# Shaping a minibinder for an Actinomadura pyridoxamine 5'-phosphate oxidase family protein

The target is a pyridoxamine 5'-phosphate oxidase family protein from Actinomadura.

Target sequence: MNTDGDGLGVLGHAECLALLRAAPDGRTGRIVFTDHALPAVEPVAFAVDGDGVIVRTVPGSRLERALLGAVVAFQVDEYDAASDDGWTVTLVGLGGAVPGRPGVRVPGEHVTGRRFAPVAGRPREEAS

Starting minibinder: SGMTLEELKALARELAANGDMTPEMEDRFALMGALLEVAGQSKNPKLRKQARKQFAELSESLQEEVRQAREARA

Backbone model:
């Protein structure tokens, strides 16, 4: 059972998406996928789209072809210097085409996230 | 395939003990674990079928790579 520190450890679906939306433009994540029956990992730029993400691809590229119609895992990690902790958010889903724009959409059907707290005994303080 | 989540974890522990567990390899095992979870829990039959297919391909590839590495050491 996770602690009762307001979701410390395990993040809810809405919290995961909020963290992704707060990421600056041009932020990258990792896409883990299958390429010709071999596992592969690539850094990718992304944007949040509703409950999922759109990862940037070059149209017709090997990466795009490998993601379309395949189950992939998309992950973003972050260290938050203000709170001295970090988090990870992972989406797992079927990569799909994005009508009218480049990229592959990974839906947020299976979203998990975790927050890594600092060493015990150093609570987050609200500074203003 | 007969590879279960427990068997996947055992292989990961073996690779870690041999110093072969890189961050990239950790991501590969995370994907394979996610595929098993989707295959067992998703209510979408198309997604389950695709997850099983991908898991089987990755499992076969990984086991073949491990087998070849073991033979090269003998």
């Amino acid at each position: 059972m996770n602690t009762d520190g307001d979701g410390l450890g395990v993040l809810g679906h809405a919290e995961c998406l909020a963290l992704l939306r707060a990421a600056p433009d041009g932020r990258t994540g990792r896409i883990v996928f299958t390429d010709h029956a071999l596992p592969a990992v690539e850094p990718v730029a992304f944007a949040v789209d509703g409950d999922g993400v759109i990862v940037r691809t070059v149209p017709g590229s090997r990466l795009e072809r490998a993601l379309l119609g395949a189950v992939v895992a998309f992950q973003v990690d972050e260290y938050d210097a203000a709170s001295d902790d970090g988090w990870t958010v992972t989406l797992v889903g079927l990569g799909g085409a994005v009508p009218g724009r480049p990229g592959v959409r990974v839906p947020g059907e299976h979203v998990t996230g975790r927050r890594f707290a600092p060493v015990a005994g150093r609570p987050r303080e609200e500074a203003s | 395939s007969g590879m279960t989540l427990e068997e996947l974890k055992a292989l990961a522990r073996e690779l870690a003990a041999n110093g072969d567990m890189t961050p990239e390899m950790e991501d590969r095992f995370a994907l394979m674990g996610a595929l098993l979870e989707v295959a067992g829990q998703s209510k979408n039959p198309k997604l389950r079928k695709q997850a099983r297919k991908q898991f089987a391909e990755l499992s076969e590839s990984l086991q073949e790579e491990v087998r070849q590495a073991r033979e090269a050491r003998a």

Every structure and every effect on binding described here is a computational prediction, not a measurement.

## The middle of helix 2 and its neighbours

The first design makes the binder replacements V38→I/E57→D/L58→E, the first in helix 2 and the others in helix 3. The starting binder cannot be placed reliably on the target, so the old residues have no assignable contacts. Predicted affinity is essentially unchanged. The placement remains uncertain, and the starting sequence stays as the reference, the best design so far, on which each new one is built.

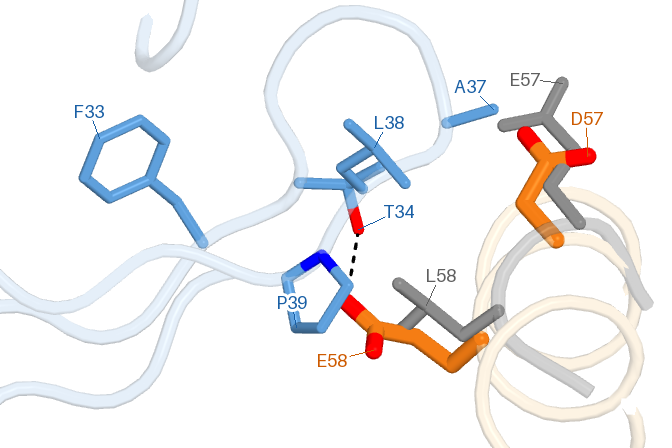
L58→E and E57→D near target F33, T34 and P39, with old side chains gray, new ones orange and target residues blue. Only one of the repeated predictions is pictured each time, with dashes for its possible hydrogen bonds; the text follows the consensus of the predictions, so the two can differ.

A34→S adds a hydroxyl to a small helix 2 side chain with no defined partner. Predicted affinity rises sharply, and this design becomes the reference. The binder now takes a definite position, with its S34 against target V92. A small polar group may suit this spot, although that contact alone hardly explains so large a gain.

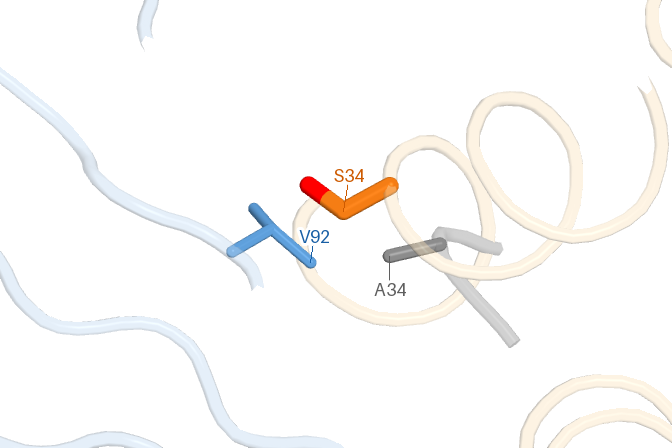
A34→S beside target V92.

Next door, L35→H puts a polar ring in place of a leucine that rests on target V71. Predicted affinity falls steeply, and the leucine stays. The variant has no dependable placement, which suggests that this arrangement of the binder relies on the hydrophobic contact between leucine and valine.

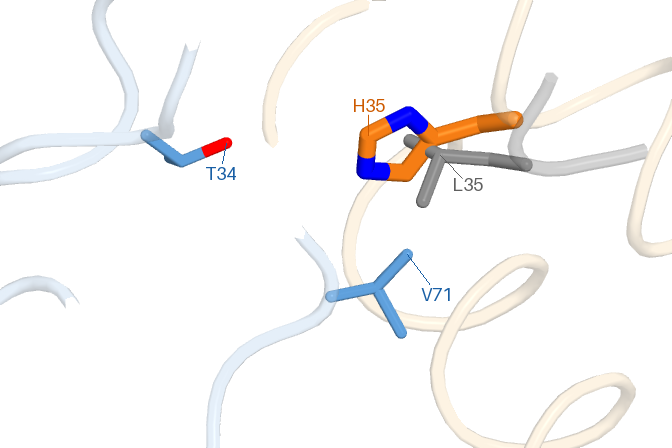
L35→H with target T34 and V71.

## Facing the target from V32 to V41

E24→R/D27→E/E65→V alters two helix 2 positions and one in helix 3. Binder D27 lies against target V41, while E24 and E65 only graze target P39 and L38, respectively. The combination is predicted to be harmless, but brings no clear gain and is not kept. R24 and E27 touch the target as their predecessors do, and V65 makes no lasting contact. Elsewhere, binder S42 reaches target H110, while binder E57 leaves target A37.

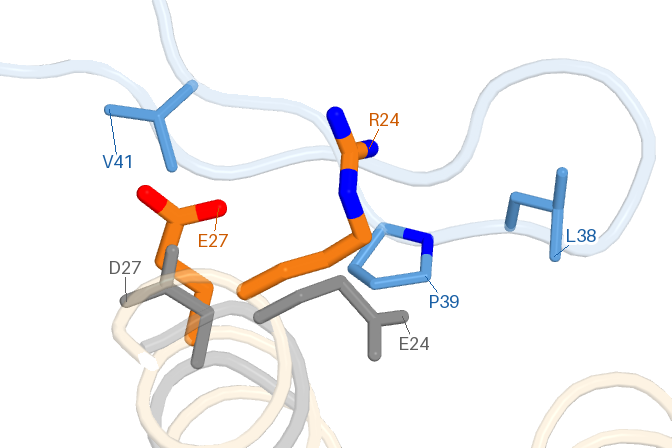
D27→E and E24→R near target L38, P39 and V41.

L31→E introduces a charge into helix 2, where leucine sits against target V32 and F33. Predicted affinity is much lower, and the reference stands. E31 hydrogen-bonds to target T34 and touches target P39, but binder R28, S34 and E57 lose contacts. The new bond probably cannot repay the cost of stripping water from a carboxylate on a hydrophobic surface.

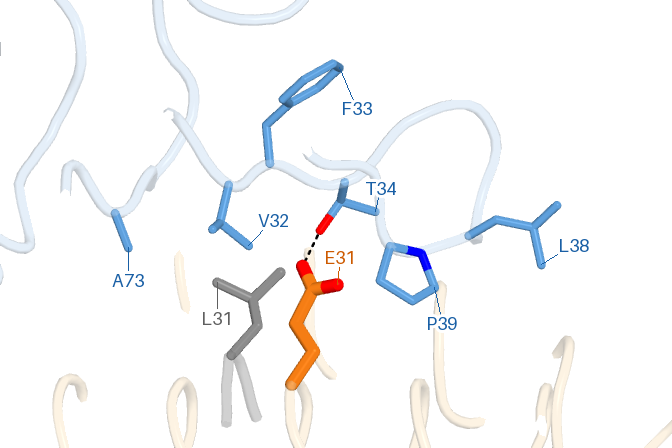
L31→E among target V32, F33, T34 and P39.

D27→A trims the side chain that meets target V41 to a methyl group. The replacement is predicted to be harmful and is dropped. Alanine has no stable partner, and binder L58 also loses touch with target T34. Since glutamate preserves the contact with target V41, this position seems to need more reach or polarity than alanine offers.

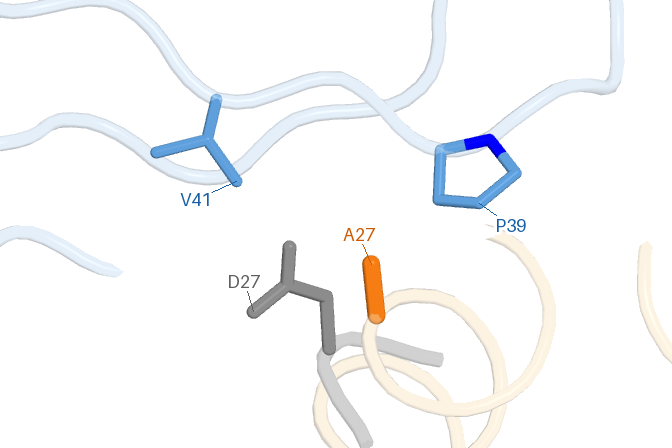
D27→A with target P39 and V41.

In helix 3, E57→R reverses the charge of a residue lying against A37 in a target loop. Predicted affinity falls, so glutamate is retained. Arginine touches the same alanine, and the contacts leave the loss unexplained.

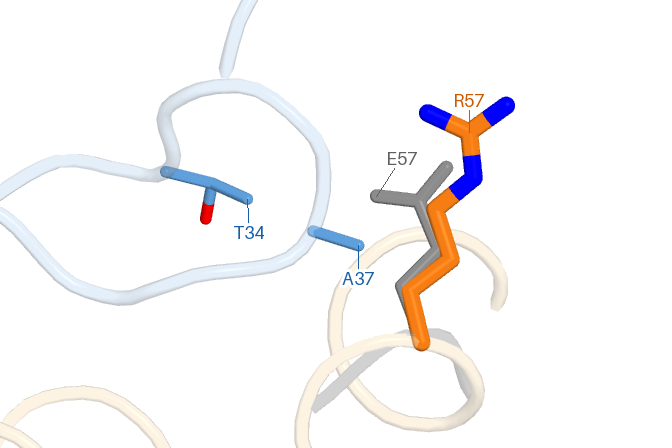
E57→R near target T34 and A37.

## The far end of helix 2

A39→M/Q41→A lengthens one side chain and shortens another. Binder A39 has no persistent target contact, and Q41 just brushes target H110. Predicted affinity is higher, and both replacements enter the reference. Neither new residue holds a contact, although binder Q50 now reaches target G69. The benefit may be indirect, perhaps through a steadier helix, and cannot be assigned to either replacement alone.

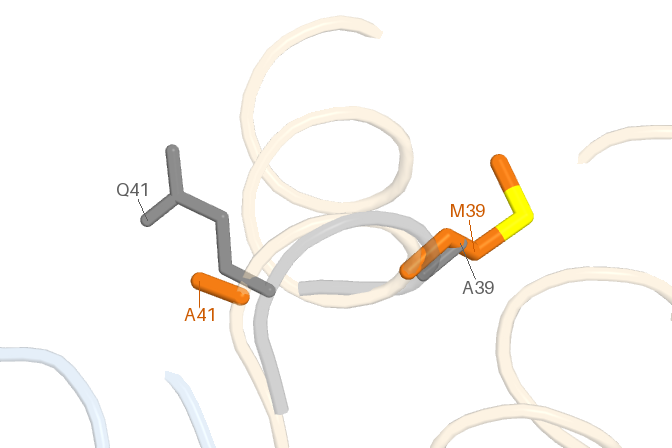
Q41→A and A39→M, with no target residue near enough to be drawn.

## The target strands around T34 and V71

D27→E/R28→E/Q54→S involves both contacting helices. Binder D27 meets target V41, and R28 meets target P39. Q54, in helix 3, nestles against target T34, A70 and V71, hydrogen-bonding to T34 and the V71 backbone. Predicted affinity falls sharply, and the set is discarded. No reliable complex emerges. Because D27→E is tolerated in an earlier combination, the charge reversal at 28 or the shortening at 54 is the likelier cause.

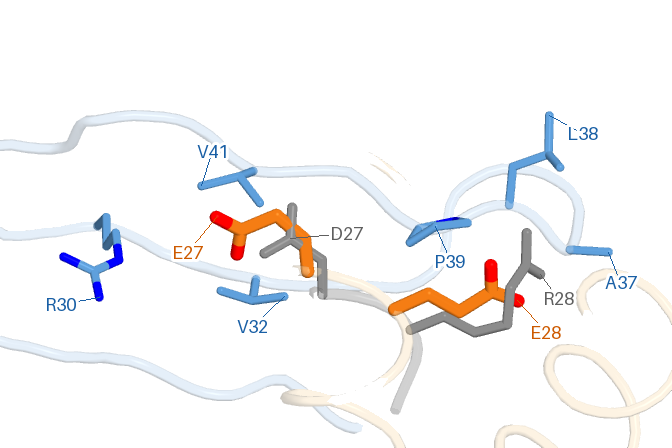
D27→E and R28→E near target R30, P39 and V41.

Q54→W exchanges that same hydrogen-bonding glutamine for a bulky aromatic residue. Predicted affinity is lower, and glutamine stays. Tryptophan bonds to target T34 and spreads over target V32, F33, P39, V71 and V72, but the backbone bond is gone. The binder shifts: its D27 forms a salt bridge with target R124 while approaching the like-charged target D77, and its R28, L31 and S34 lose contacts. The large ring appears to displace a better overall fit.

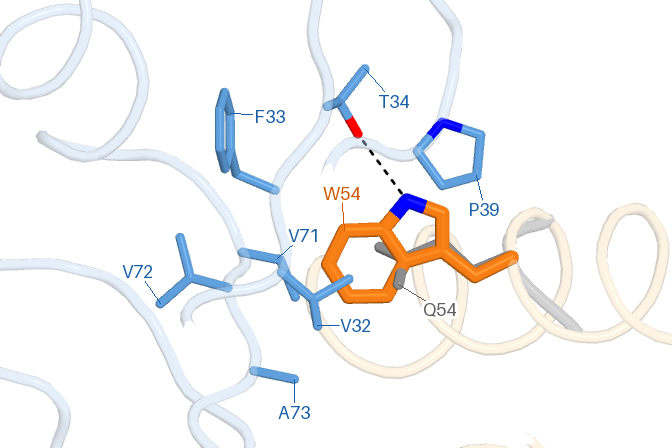
Q54→W among target V32, F33, T34 and V71, with the old binder laid onto the new pose.

L31→E/Q50→K places charges at two contact sites. Binder L31 covers target V32 and F33, while Q50, in helix 3, lies along target G69, A70, V71 and L94. The pair is predicted to be very harmful and is not kept. The binder's position becomes uncertain. L31→E alone could account for the loss, so little is learned about lysine.

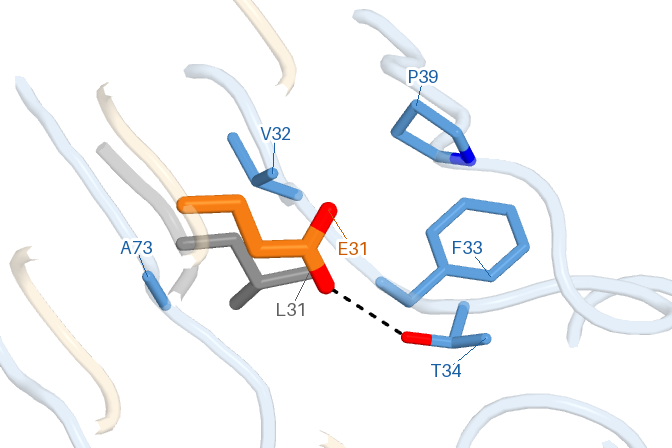
L31→E with target V32, F33 and T34.

L31→E/V38→E makes two hydrophobic helix 2 residues acidic: the same leucine, and a valine that touches target V92 and H110. Predicted affinity is far lower, leaving the reference unchanged. The model finds no convincing placement, plausibly because this face of the helix becomes too polar. The separate effect of V38→E is unknown.

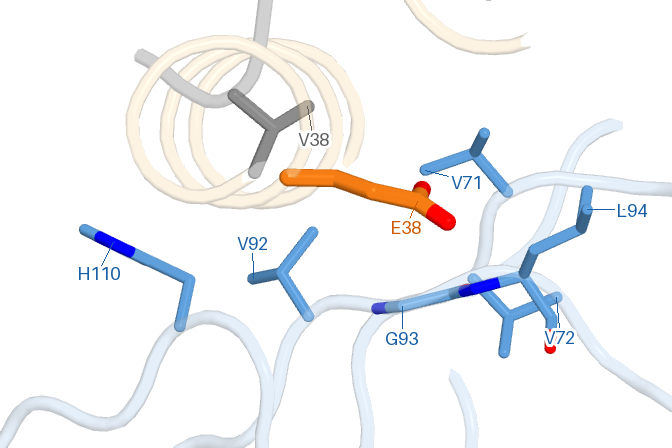
V38→E near target V92 and H110, with the variant laid onto the earlier design's pose.

L31→E/R73→N pairs the replacement facing target V32 and F33 with one at the end of helix 3, where arginine has no regular partner. Predicted affinity falls a long way, and neither is adopted. E31 again bonds to target T34, and N73 stays free. Binder S34 loses target V92, and binder K46 and L47 lose target L94, suggesting a disturbance that spreads well beyond position 31.

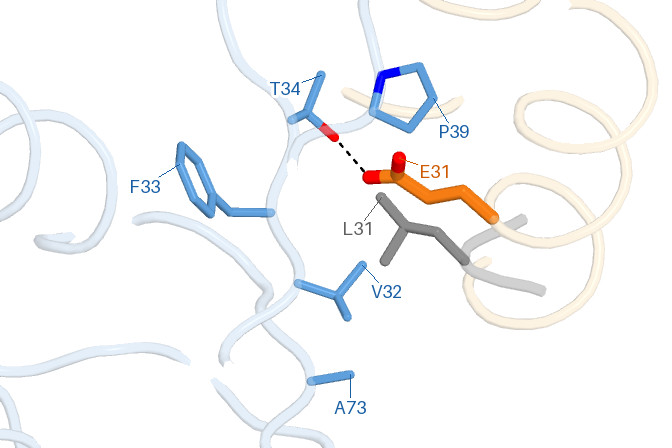
L31→E beside target V32, T34 and P39.

L35→H/Q50→K changes two residues that both touch target V71, one from each contacting helix. This design is predicted to be strongly harmful and is set aside. It has no trustworthy placement, just as with L35→H alone, so the lysine's share is again unclear.

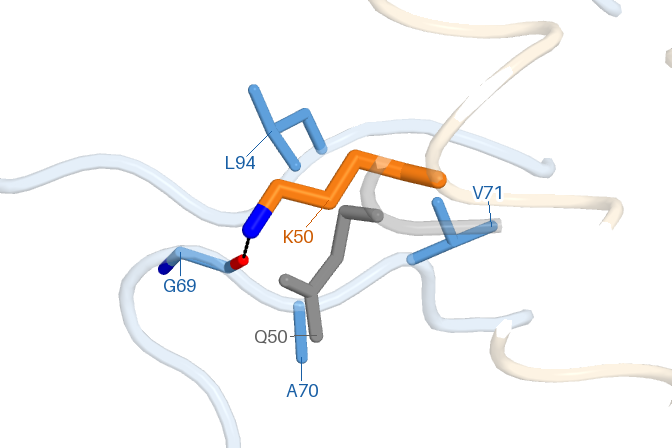
Q50→K with target G69, A70, V71 and L94.

L31→E/A41→K replaces the leucine over target V32 and F33 together with an alanine that holds no contact. Predicted affinity is much lower, and the reference is retained. The binder fails to settle in a defined position. The added lysine balances the net charge, but presumably does nothing for the local surroundings of E31.

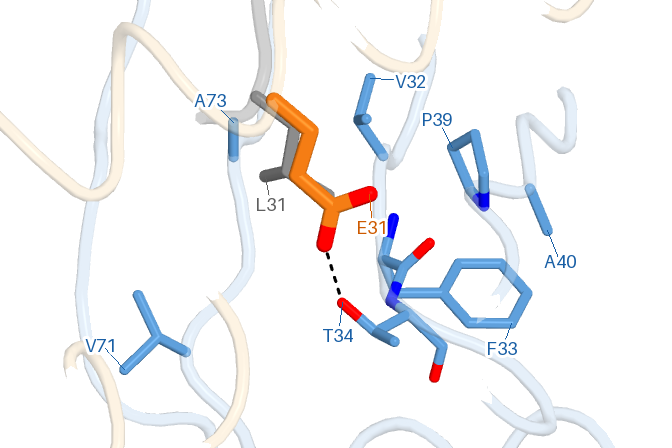
L31→E near target V32, F33, P39 and V71.

## The target surface from G69 to L94

L8→A/S34→E/Q50→K alters all three helices. Binder L8 has no consistent target contact, S34 touches target V92, and Q50 spans target G69, A70, V71 and L94. Predicted affinity falls heavily, and none of the three is carried forward. With no reliable placement, the cause stays open: the new charges may disturb the interface, or the smaller residue at 8 may loosen the binder's fold.

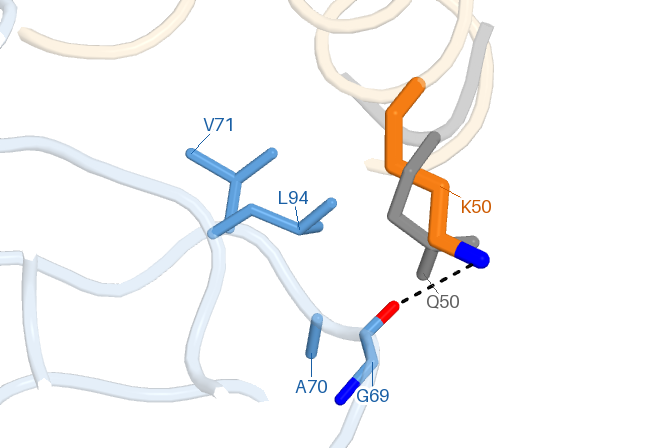
Q50→K beside target G69, A70, V71 and L94.

S34→E/L35→H/V66→D replaces the serine against target V92, the leucine against target V71 and a helix 3 valine with no lasting target contact. Predicted affinity rises greatly, making this the reference. The binder shifts so that its H35 meets target A73 and V92, while E34 and D66 hold no contacts. Binder M25 and F29 gain target P39, and R28 gains target V41. In exchange, binder L31, V38 and S42 give up target F33, V92 and E109, respectively.

Histidine, predicted to be harmful on its own in an earlier reference, seems to find a better site in the shifted arrangement. The gain belongs to the combination, since no design isolates its source.

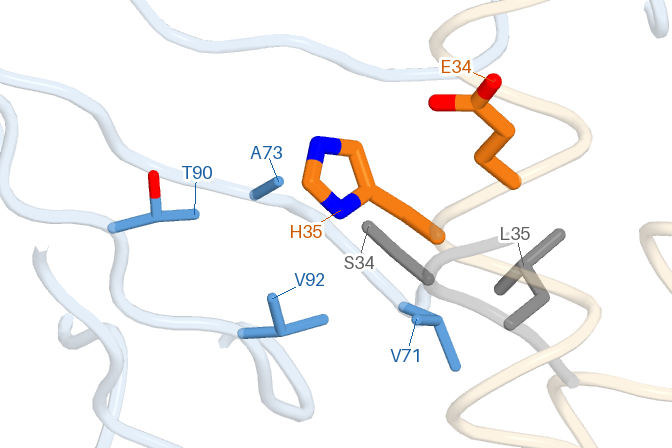
L35→H and S34→E with target V71, A73, T90 and V92.

## Beside target P39

F29→Y adds a hydroxyl to the helix 2 ring that rests on target P39. Predicted affinity is about level, and the reference keeps phenylalanine. Tyrosine maintains the proline contact, while binder S61 loses its close fit against target A37. The aromatic ring common to both residues is probably what suits this position.

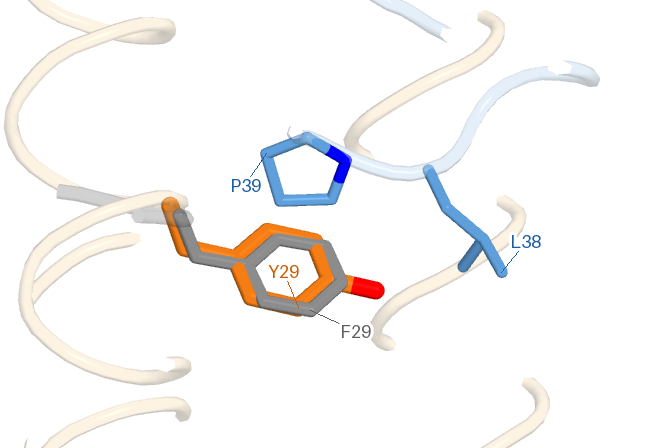
F29→Y near target L38 and P39.

## The whole interface

The best design overall carries A34→E/L35→H/A39→M/Q41→A/V66→D, and its predicted affinity is far higher than that of the start.

Final sequence: SGMTLEELKALARELAANGDMTPEMEDRFALMGEHLEVMGASKNPKLRKQARKQFAELSESLQEEDRQAREARA

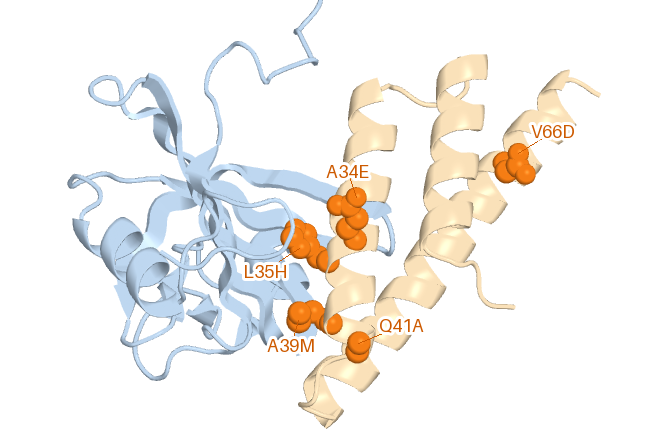
The final complex, with the target pale blue, the binder pale orange and side chains that differ from the start as orange spheres.

The predictions favor a binder that covers the target's hydrophobic strands with largely nonpolar side chains. In helix 2, M25, R28 and F29 gather around target P39, with R28 extending to target V41. Binder L31 meets target V32, and M32 covers target V32 to T34. Further along, binder H35 sits on target A73 and V92, L36 on target V71, and M39 across target V71, V92 and H110.

Helix 3 combines surface coverage with well-placed hydrogen bonds. Its K46, L47 and Q50 surround target L94, and its L58 joins the cluster at target P39. Glutamine at 54 bonds to target T34 and the V71 backbone, while binder S61 bonds to the backbone of target A37. In the preceding loop, binder N44 bonds to target E109.

The predictions disfavor glutamate at binder position 31 in every combination tried, as well as alanine at 27, tryptophan at 54 and arginine at 57. Lysine at 50 is suspect but never tested alone. They favor keeping a hydrophobic residue at 31 and a hydrogen-bonding amide at 54, and support histidine at 35 only in the shifted arrangement seen with E34 and D66.